Substitutions in a minibinder designed against GldH

The target is the gliding motility lipoprotein GldH from a Bacteroidota bacterium, possibly a single domain of it: MKIKYSLLIFFFTVLLFSNSSCDRNRIYEKNQDVENHVWNKDSVFCFNVEISDTITPCNLYINTRITSQYPKNNLYLFITTHFPYKDKMCDTLACVLADKSGKWYGKGFGDVWSFKIPYKKNVIFPRTGIYTFEIEQAMRTVNLPYVLDVGLRVEKIK

The starting design is a 63-residue minibinder: EGLFVDLNDDDEKEMEFSEEPDEEFLEEIRRILRRYFGNFTAKLYRREDGTYVLKYRKLDDDD

A model of the two together, with the target as the first chain:
């Protein structure tokens, strides 16, 4: 009887610690796989971010993973943001992935390189609601190879 | 730019609107700016294409 409850308490405690080791400032993070690791120019990745806090500053990042065979030192993106009511904006983001010698800036594990690319820093979402981010590659190629996934991260500052 | 309030204080910032923003929304933006900038300017302009831009910046407290 007592051993049974002790195992349940231990298991529950491990679950709590596992969750508490997660990033506490994360509001949103989602990554989407690129089909066959080839990013077609017409492929749009959509991220719906629900915002309820309009006073805490945030940072926004674009996540991506590539293989070492990725053929460029950079990645250009079109990012369209649909705000909760009716306004939208479109940005071009120039991501620098490697230095002039071809050394990747990201974090490597095996053949995979992961990047957390700054997009917006120290900004407030001034309205509550759903913000939809649409991300497209802008590399002047129909099929951009060796891209594993693309994602969006929103985190609080503090 | 866009509809994010940019709290970086190095330059004049802009928020763009497709329609004239209502006064309640503008007051919420001013409240955010007052909280984080203290002294600031925020002025709304109508562009020739019918859109609106709120130009805002942090002021130094040295007058």

The site spans several target strands and neighbouring loops. The binder's N-terminal loop lays Phe4 against a largely hydrophobic patch around target Phe83, Val123 and Phe125, while binder Val5 and Leu7 make backbone hydrogen bonds with target Ile124 and Asn122. The binder's first helix lies across the target loops bearing Ile55 to Pro57 and Ile124 to Arg127.

All structures and binding outcomes here come from computation, with nothing measured at the bench. Substitutions are always in the binder, and each design is built on and compared with the reference, the best design up to that point.

1. L7Y + E19A. Binder Leu7 packs against target Pro57, Asn122 and Ile124, and binder Glu19 forms a salt bridge with target Lys86. Introduced into this binder, the pair is a large setback for predicted binding. No reliable pose emerges, so there are no new contacts to inspect. A tyrosine ring may be too bulky beside the paired backbones, but the loss of the Glu19 charge could also contribute.

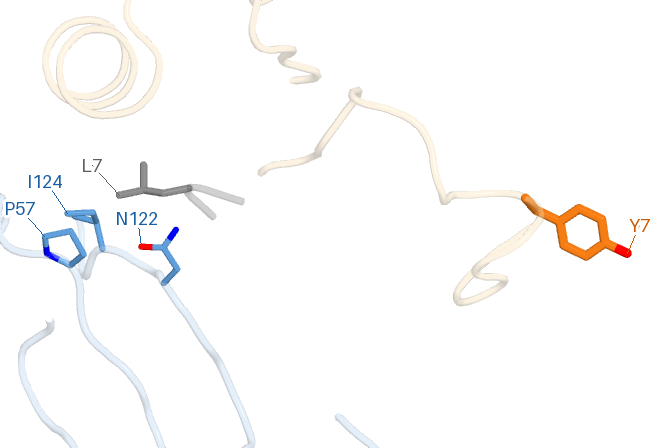
L7Y overlaid on the reference pose near target Pro57, Asn122 and Ile124, with the old side chain in gray, the new one in orange and target residues in blue. Only one of the repeated predictions is pictured each time, with dashes for its possible hydrogen bonds; a bond that most other predictions lack is treated as absent in the text.

2. L7F + R31Q. Leu7 is again taken from its place beside target Pro57 and Ile124, and the helix loses Arg31, which only grazes target Ile55. These substitutions render the binder far less sticky in the model, and its position on the target is uncertain. With Arg31 so peripheral, I suspect the ring at position 7, even without a hydroxyl, although neither substitution is isolated.

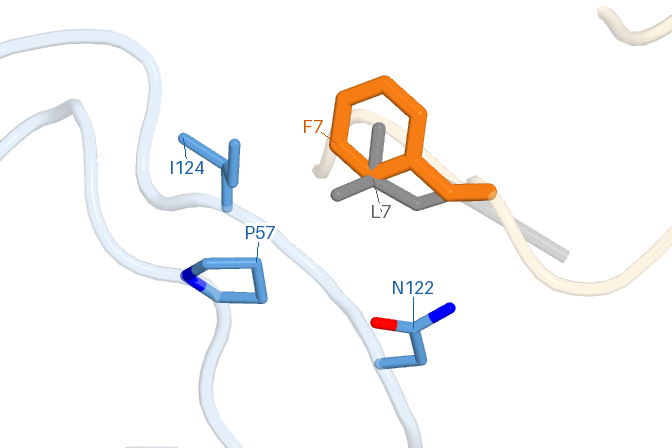
L7F beside target Pro57, Asn122 and Ile124.

3. F17H + Y36A. Binder Phe17, on the first strand, brushes target Asp87. Binder Tyr36 packs on target Pro57 and hydrogen-bonds to the backbone of Ile55. Predicted engagement of the target wanes sharply, leaving no dependable complex. Alanine can supply neither the ring nor the hydroxyl of tyrosine, which is a plausible cause, but the more polar histidine at 17 may matter too.

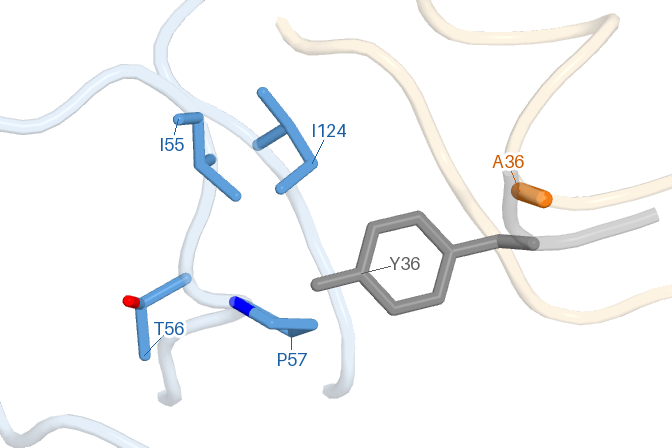
Y36A with target Ile55, Thr56, Pro57 and Ile124.

4. E19M. This time the binder glutamate that pairs with target Lys86 is replaced alone. Computed affinity afterwards is about the same, and the starting design remains the reference. Met19 makes only glancing contact with target Asp87, while binder Leu3 picks up target Tyr85 and Lys88, and binder Glu28 pairs with Arg127. The Lys86 bridge appears dispensable, which points toward Leu7 as the sensitive position in design 1.

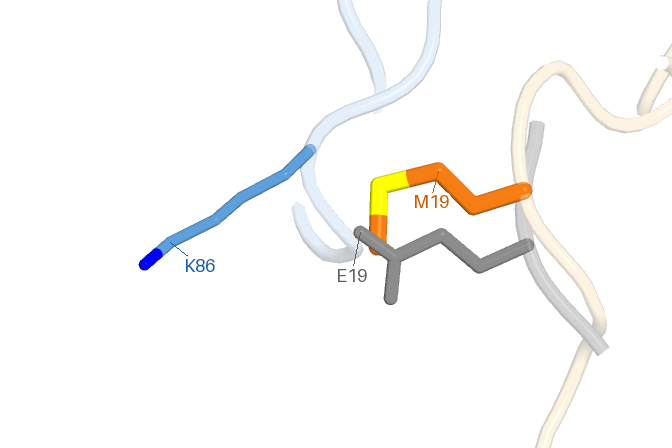
E19M next to target Lys86.

5. L7M. Leucine, which touches target Pro57, Asn122 and Ile124, gives way to a flexible, unbranched hydrophobic side chain. Under L7M, predicted affinity goes down steeply. Met7 keeps the backbone pairing with Asn122 and still packs on Asn122 and Ile124, but loses Pro57. The gains elsewhere seen in design 4 recur without rescuing it. Taken with the aromatic variants, this suggests that the spot needs leucine's compact, branched shape as well as its hydrophobicity.

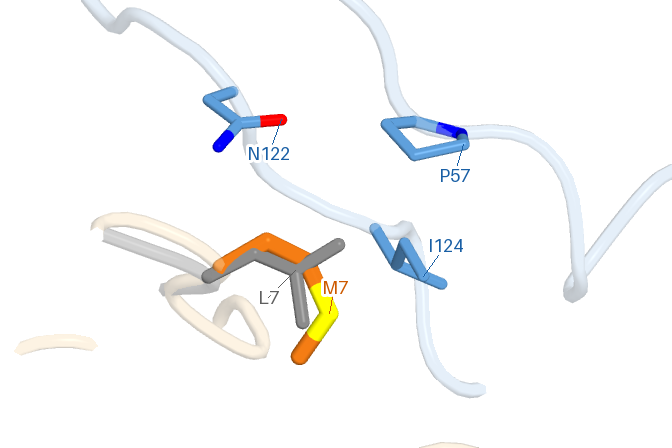
L7M among target Pro57, Asn122 and Ile124.

6. E1Q + E27Q. Binder Glu1 lightly touches target Met89 and Lys120, and Glu27, on the helix, has no lasting target contact. The predicted change in binding is an increase, and this design becomes the reference. The glutamines make no new contacts; elsewhere, binder Arg35 settles on target Ile55 and Val5 slips off Pro126. That does little to explain the gain. Trimming the negative charge of a very acidic binder may help, but neither substitution can be credited alone.

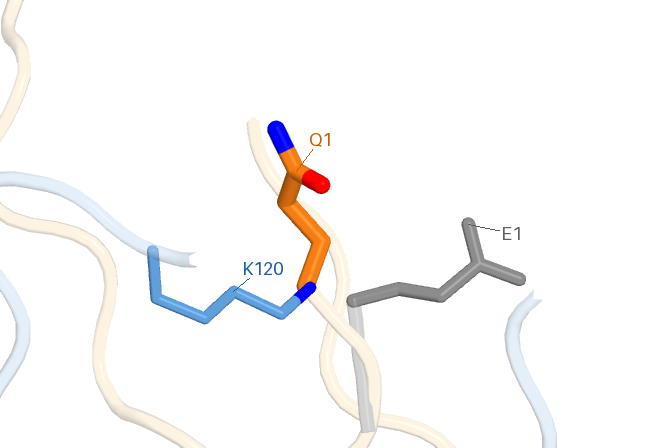
E1Q near target Lys120.

7. F25V. Binder Phe25, early in the helix, rests on target Pro126 and Arg127. Valine here is a major setback for modelled binding, and the binder no longer finds a convincing pose. Valine is short and branches at its beta carbon, so it probably both falls short of the target loop and sits poorly in the helix.

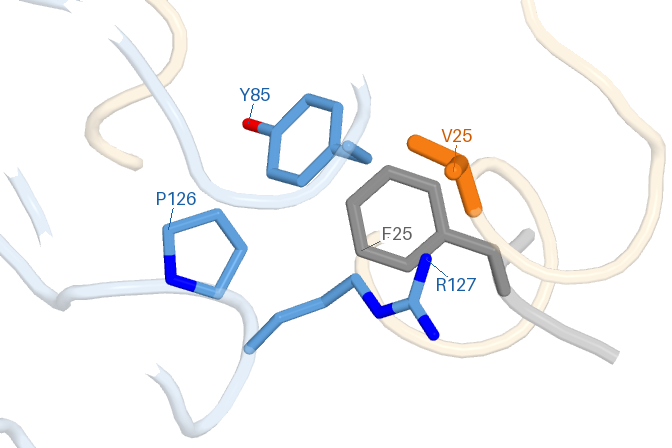
F25V facing target Tyr85, Pro126 and Arg127.

8. E28Q. Binder Glu28 lies on the helix and holds no steady contact in the reference. The amide renders the binder stickier in the prediction, and E28Q is carried forward. Gln28 hydrogen-bonds to target Thr54, and binder Val5 and Ile32 now pack on Pro126, though Val5 loses its packing on Ile124. An amide can donate hydrogen bonds as well as accept them, and costs less to desolvate than a carboxylate, which probably suits this partly hydrophobic edge.

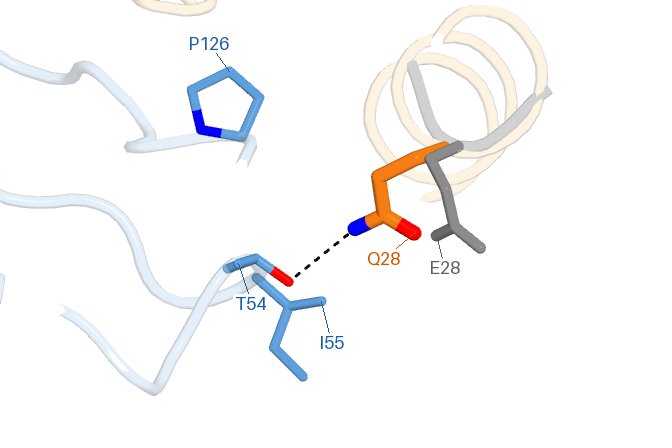
E28Q with target Thr54, Ile55 and Pro126.

9. F4V + I32L. Binder Phe4 contacts target Thr81, Phe83, Met89, Lys120, Val123, Phe125, Tyr131 and Phe133, while binder Ile32 packs on Ile124 and Pro126. Predicted engagement by this variant wanes. Val4 reaches only Val123 and Phe125, whereas Leu32 keeps its predecessor's partners and adds Ile55. The underfilled aromatic patch is the likelier cause, though the substitutions are not tested apart.

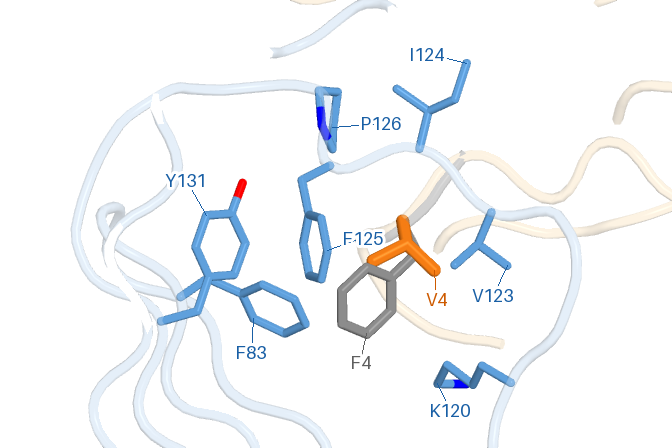
F4V against target Phe83, Lys120, Val123, Ile124, Phe125, Pro126 and Tyr131.

10. F25L + D63E. Phe25 packs on target Pro126 and Arg127, and the binder's C-terminal Asp63 has no stable contact. Computed affinity improves, making this the new reference. Leu25 keeps both partners and adds target Tyr85, which binder Leu3 also engages. Binder Asp22 pairs with Arg127, while the Glu19 bridge lapses and Phe4 loses Thr81 and Tyr131. Leucine reaches further than valine and favors a helix, so it may fit where valine did not. Glu63 remains uninvolved, making Leu25 the likelier, though unproven, source of the gain.

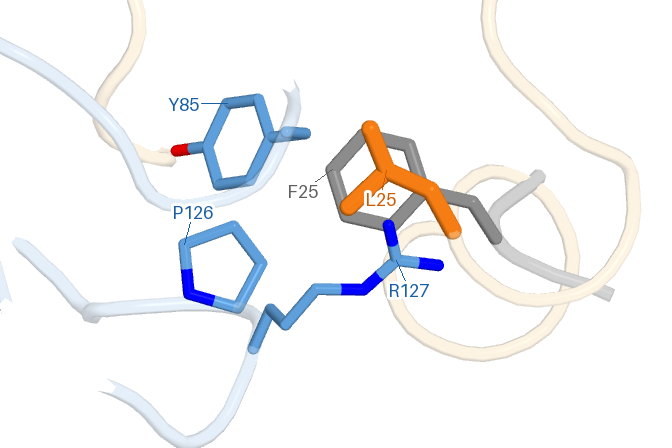
F25L facing target Tyr85, Pro126 and Arg127.

11. L3G. Binder Leu3 packs on target Phe83, Tyr85, Asp87 and Lys88, and its backbone hydrogen-bonds to Tyr85. Under L3G, predicted affinity holds roughly steady, and the reference stays. Gly3 loses the packing but keeps the hydrogen bond; binder Phe4 regains target Tyr131 and Ile32 loses Ile55. Despite its broad footprint, the leucine side chain seems to contribute little overall.

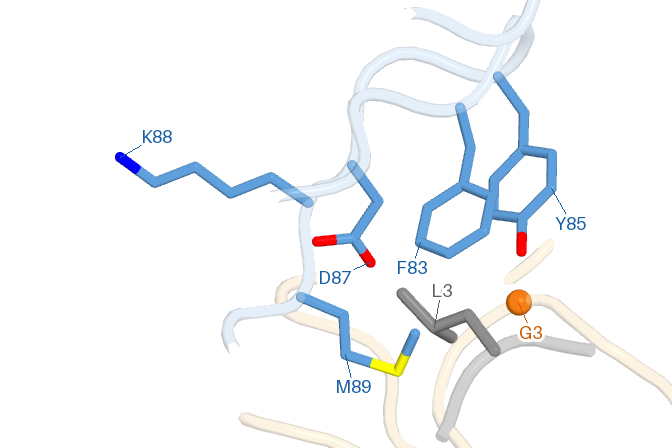
L3G beside target Phe83, Tyr85, Asp87, Lys88 and Met89.

12. R35K. Binder Arg35, late in the helix, leans on target Ile55. The model shows essentially no change in binding, so arginine is retained. Lys35 packs on the same isoleucine, presumably because either side chain offers a long aliphatic stem.

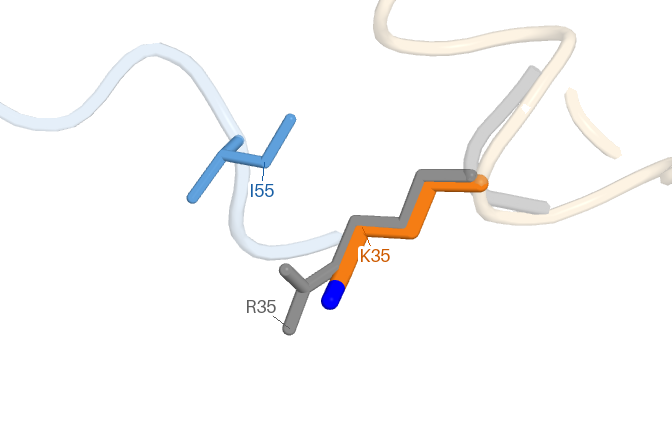
R35K next to target Ile55.

13. N39R. Binder Asn39 sits in the loop after the helix, with no persistent target contact. Arginine here is a neutral change for predicted binding and is not kept. It finds no partner either, so an added positive charge away from the interface seems to accomplish little.

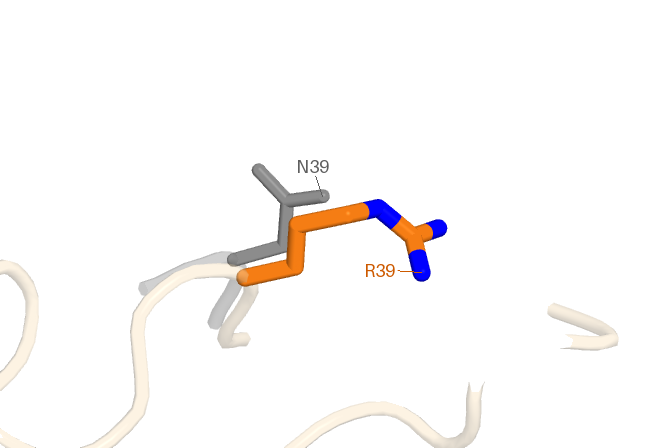
N39R, with no target residue near enough to be drawn.

14. Q28A + Y36H. Binder Gln28 hydrogen-bonds to target Thr54, including its backbone, and packs on Pro126. Binder Tyr36 bonds to the Ile55 backbone and packs on Ile55, Pro57 and Ile124. Together the substitutions render the binder less sticky in the model. Ala28 loses the hydrogen bonds and scarcely reaches Pro126. His36 keeps its hydrogen bond but no longer packs on Ile55, and neither does binder Ile32. Either substitution could be loosening the helix's hold on this loop.

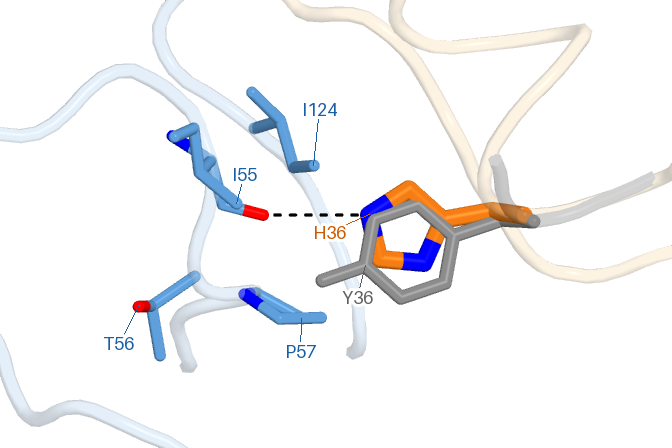
Y36H with target Ile55, Thr56, Pro57 and Ile124.

15. L3P + Q28A. Leu3 lies along target Phe83, Tyr85, Asp87 and Lys88, and Gln28 ties the helix to Thr54. Predicted engagement wanes greatly. Pro3 keeps the backbone bond to Tyr85 and packs on Phe83, Tyr85 and Met89, while Ala28 again gives up Thr54. Since glycine is tolerated at 3, any harm from proline more likely reflects backbone restraint than lost packing. Q28A may account for a good part of the drop.

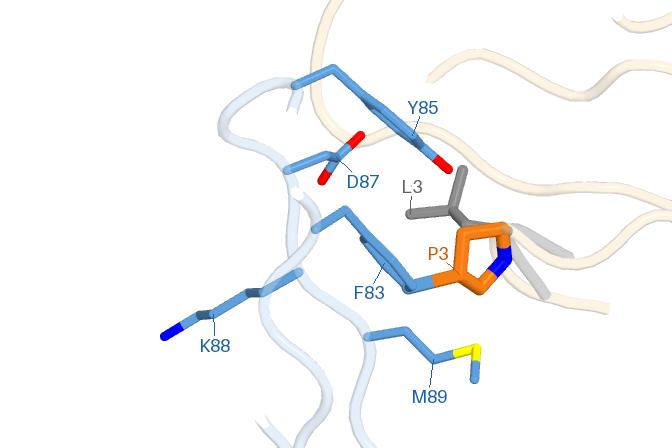
L3P beside target Phe83, Tyr85, Asp87, Lys88 and Met89.

16. F17K. In the current reference, binder Phe17 packs on target Tyr85. Computed affinity after F17K is much reduced, with no trustworthy pose. Lysine replaces an aromatic contact with a flexible charge, and may also unsettle the binder's own fold. This makes F17H a more credible contributor in design 3.

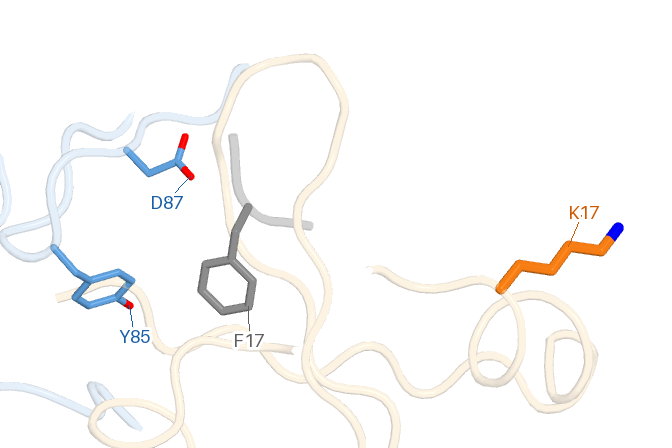
F17K overlaid on the reference pose near target Tyr85 and Asp87.

17. N8S + F17W. Binder Asn8 hydrogen-bonds to the backbone of target Lys121, and Phe17 rests on Tyr85. Under this pair, predicted affinity goes down. The shorter Ser8 loses the bond and merely skims target Asn122, while Trp17 packs on Asp87 instead of Tyr85. Binder Leu3 also loses its Tyr85 packing, and Glu24 its salt bridge to Arg127. The larger ring may shift the local fit, but its effect cannot be separated from the missing hydrogen bond.

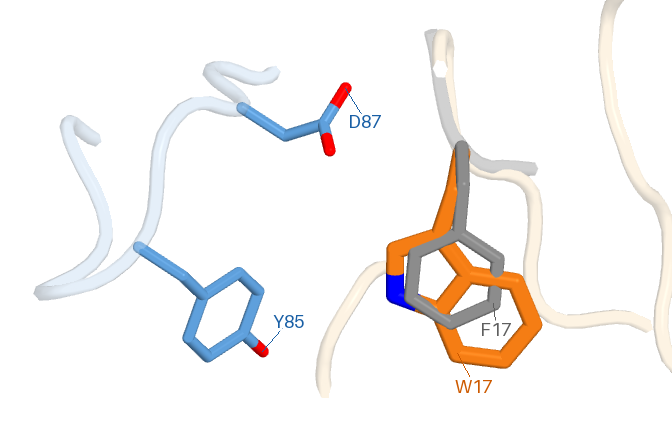
F17W near target Tyr85 and Asp87.

The best overall is design 10, which carries E1Q + E27Q + E28Q + F25L + D63E and is predicted to bind far better than the start, with a confidently modelled interface: QGLFVDLNDDDEKEMEFSEEPDEELLQQIRRILRRYFGNFTAKLYRREDGTYVLKYRKLDDDE

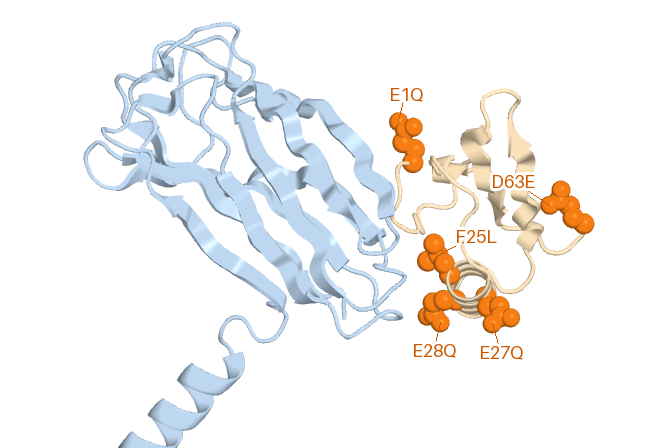
The final complex, with the target in pale blue, the binder in pale orange and side chains that differ from the start as orange spheres.

For this target, the predictions favor a binder loop that pairs its backbone with target Asn122 and Ile124, puts a large aromatic at position 4 against the Phe83 and Phe125 patch, and keeps leucine at 7 beside Pro57. Around target Tyr85 they favor phenylalanine at 17 and leucine at 25, the latter also covering Pro126 and Arg127, with acidic residues nearby to pair with that arginine. Along the target loop from Thr54 to Pro57, they favor glutamine at 28, an aliphatic side chain at 32 and tyrosine at 36. The evidence for Phe4, Asn8, Leu25 and Tyr36 comes from paired substitutions and is less firm.

Glycine at 3, methionine at 19, lysine at 35 and arginine at 39 are each tolerated in the models. The predictions argue most clearly against methionine at 7, valine at 25 and lysine at 17, and more tentatively against rings at 7, proline at 3 and smaller side chains at 4, 8, 28 or 36.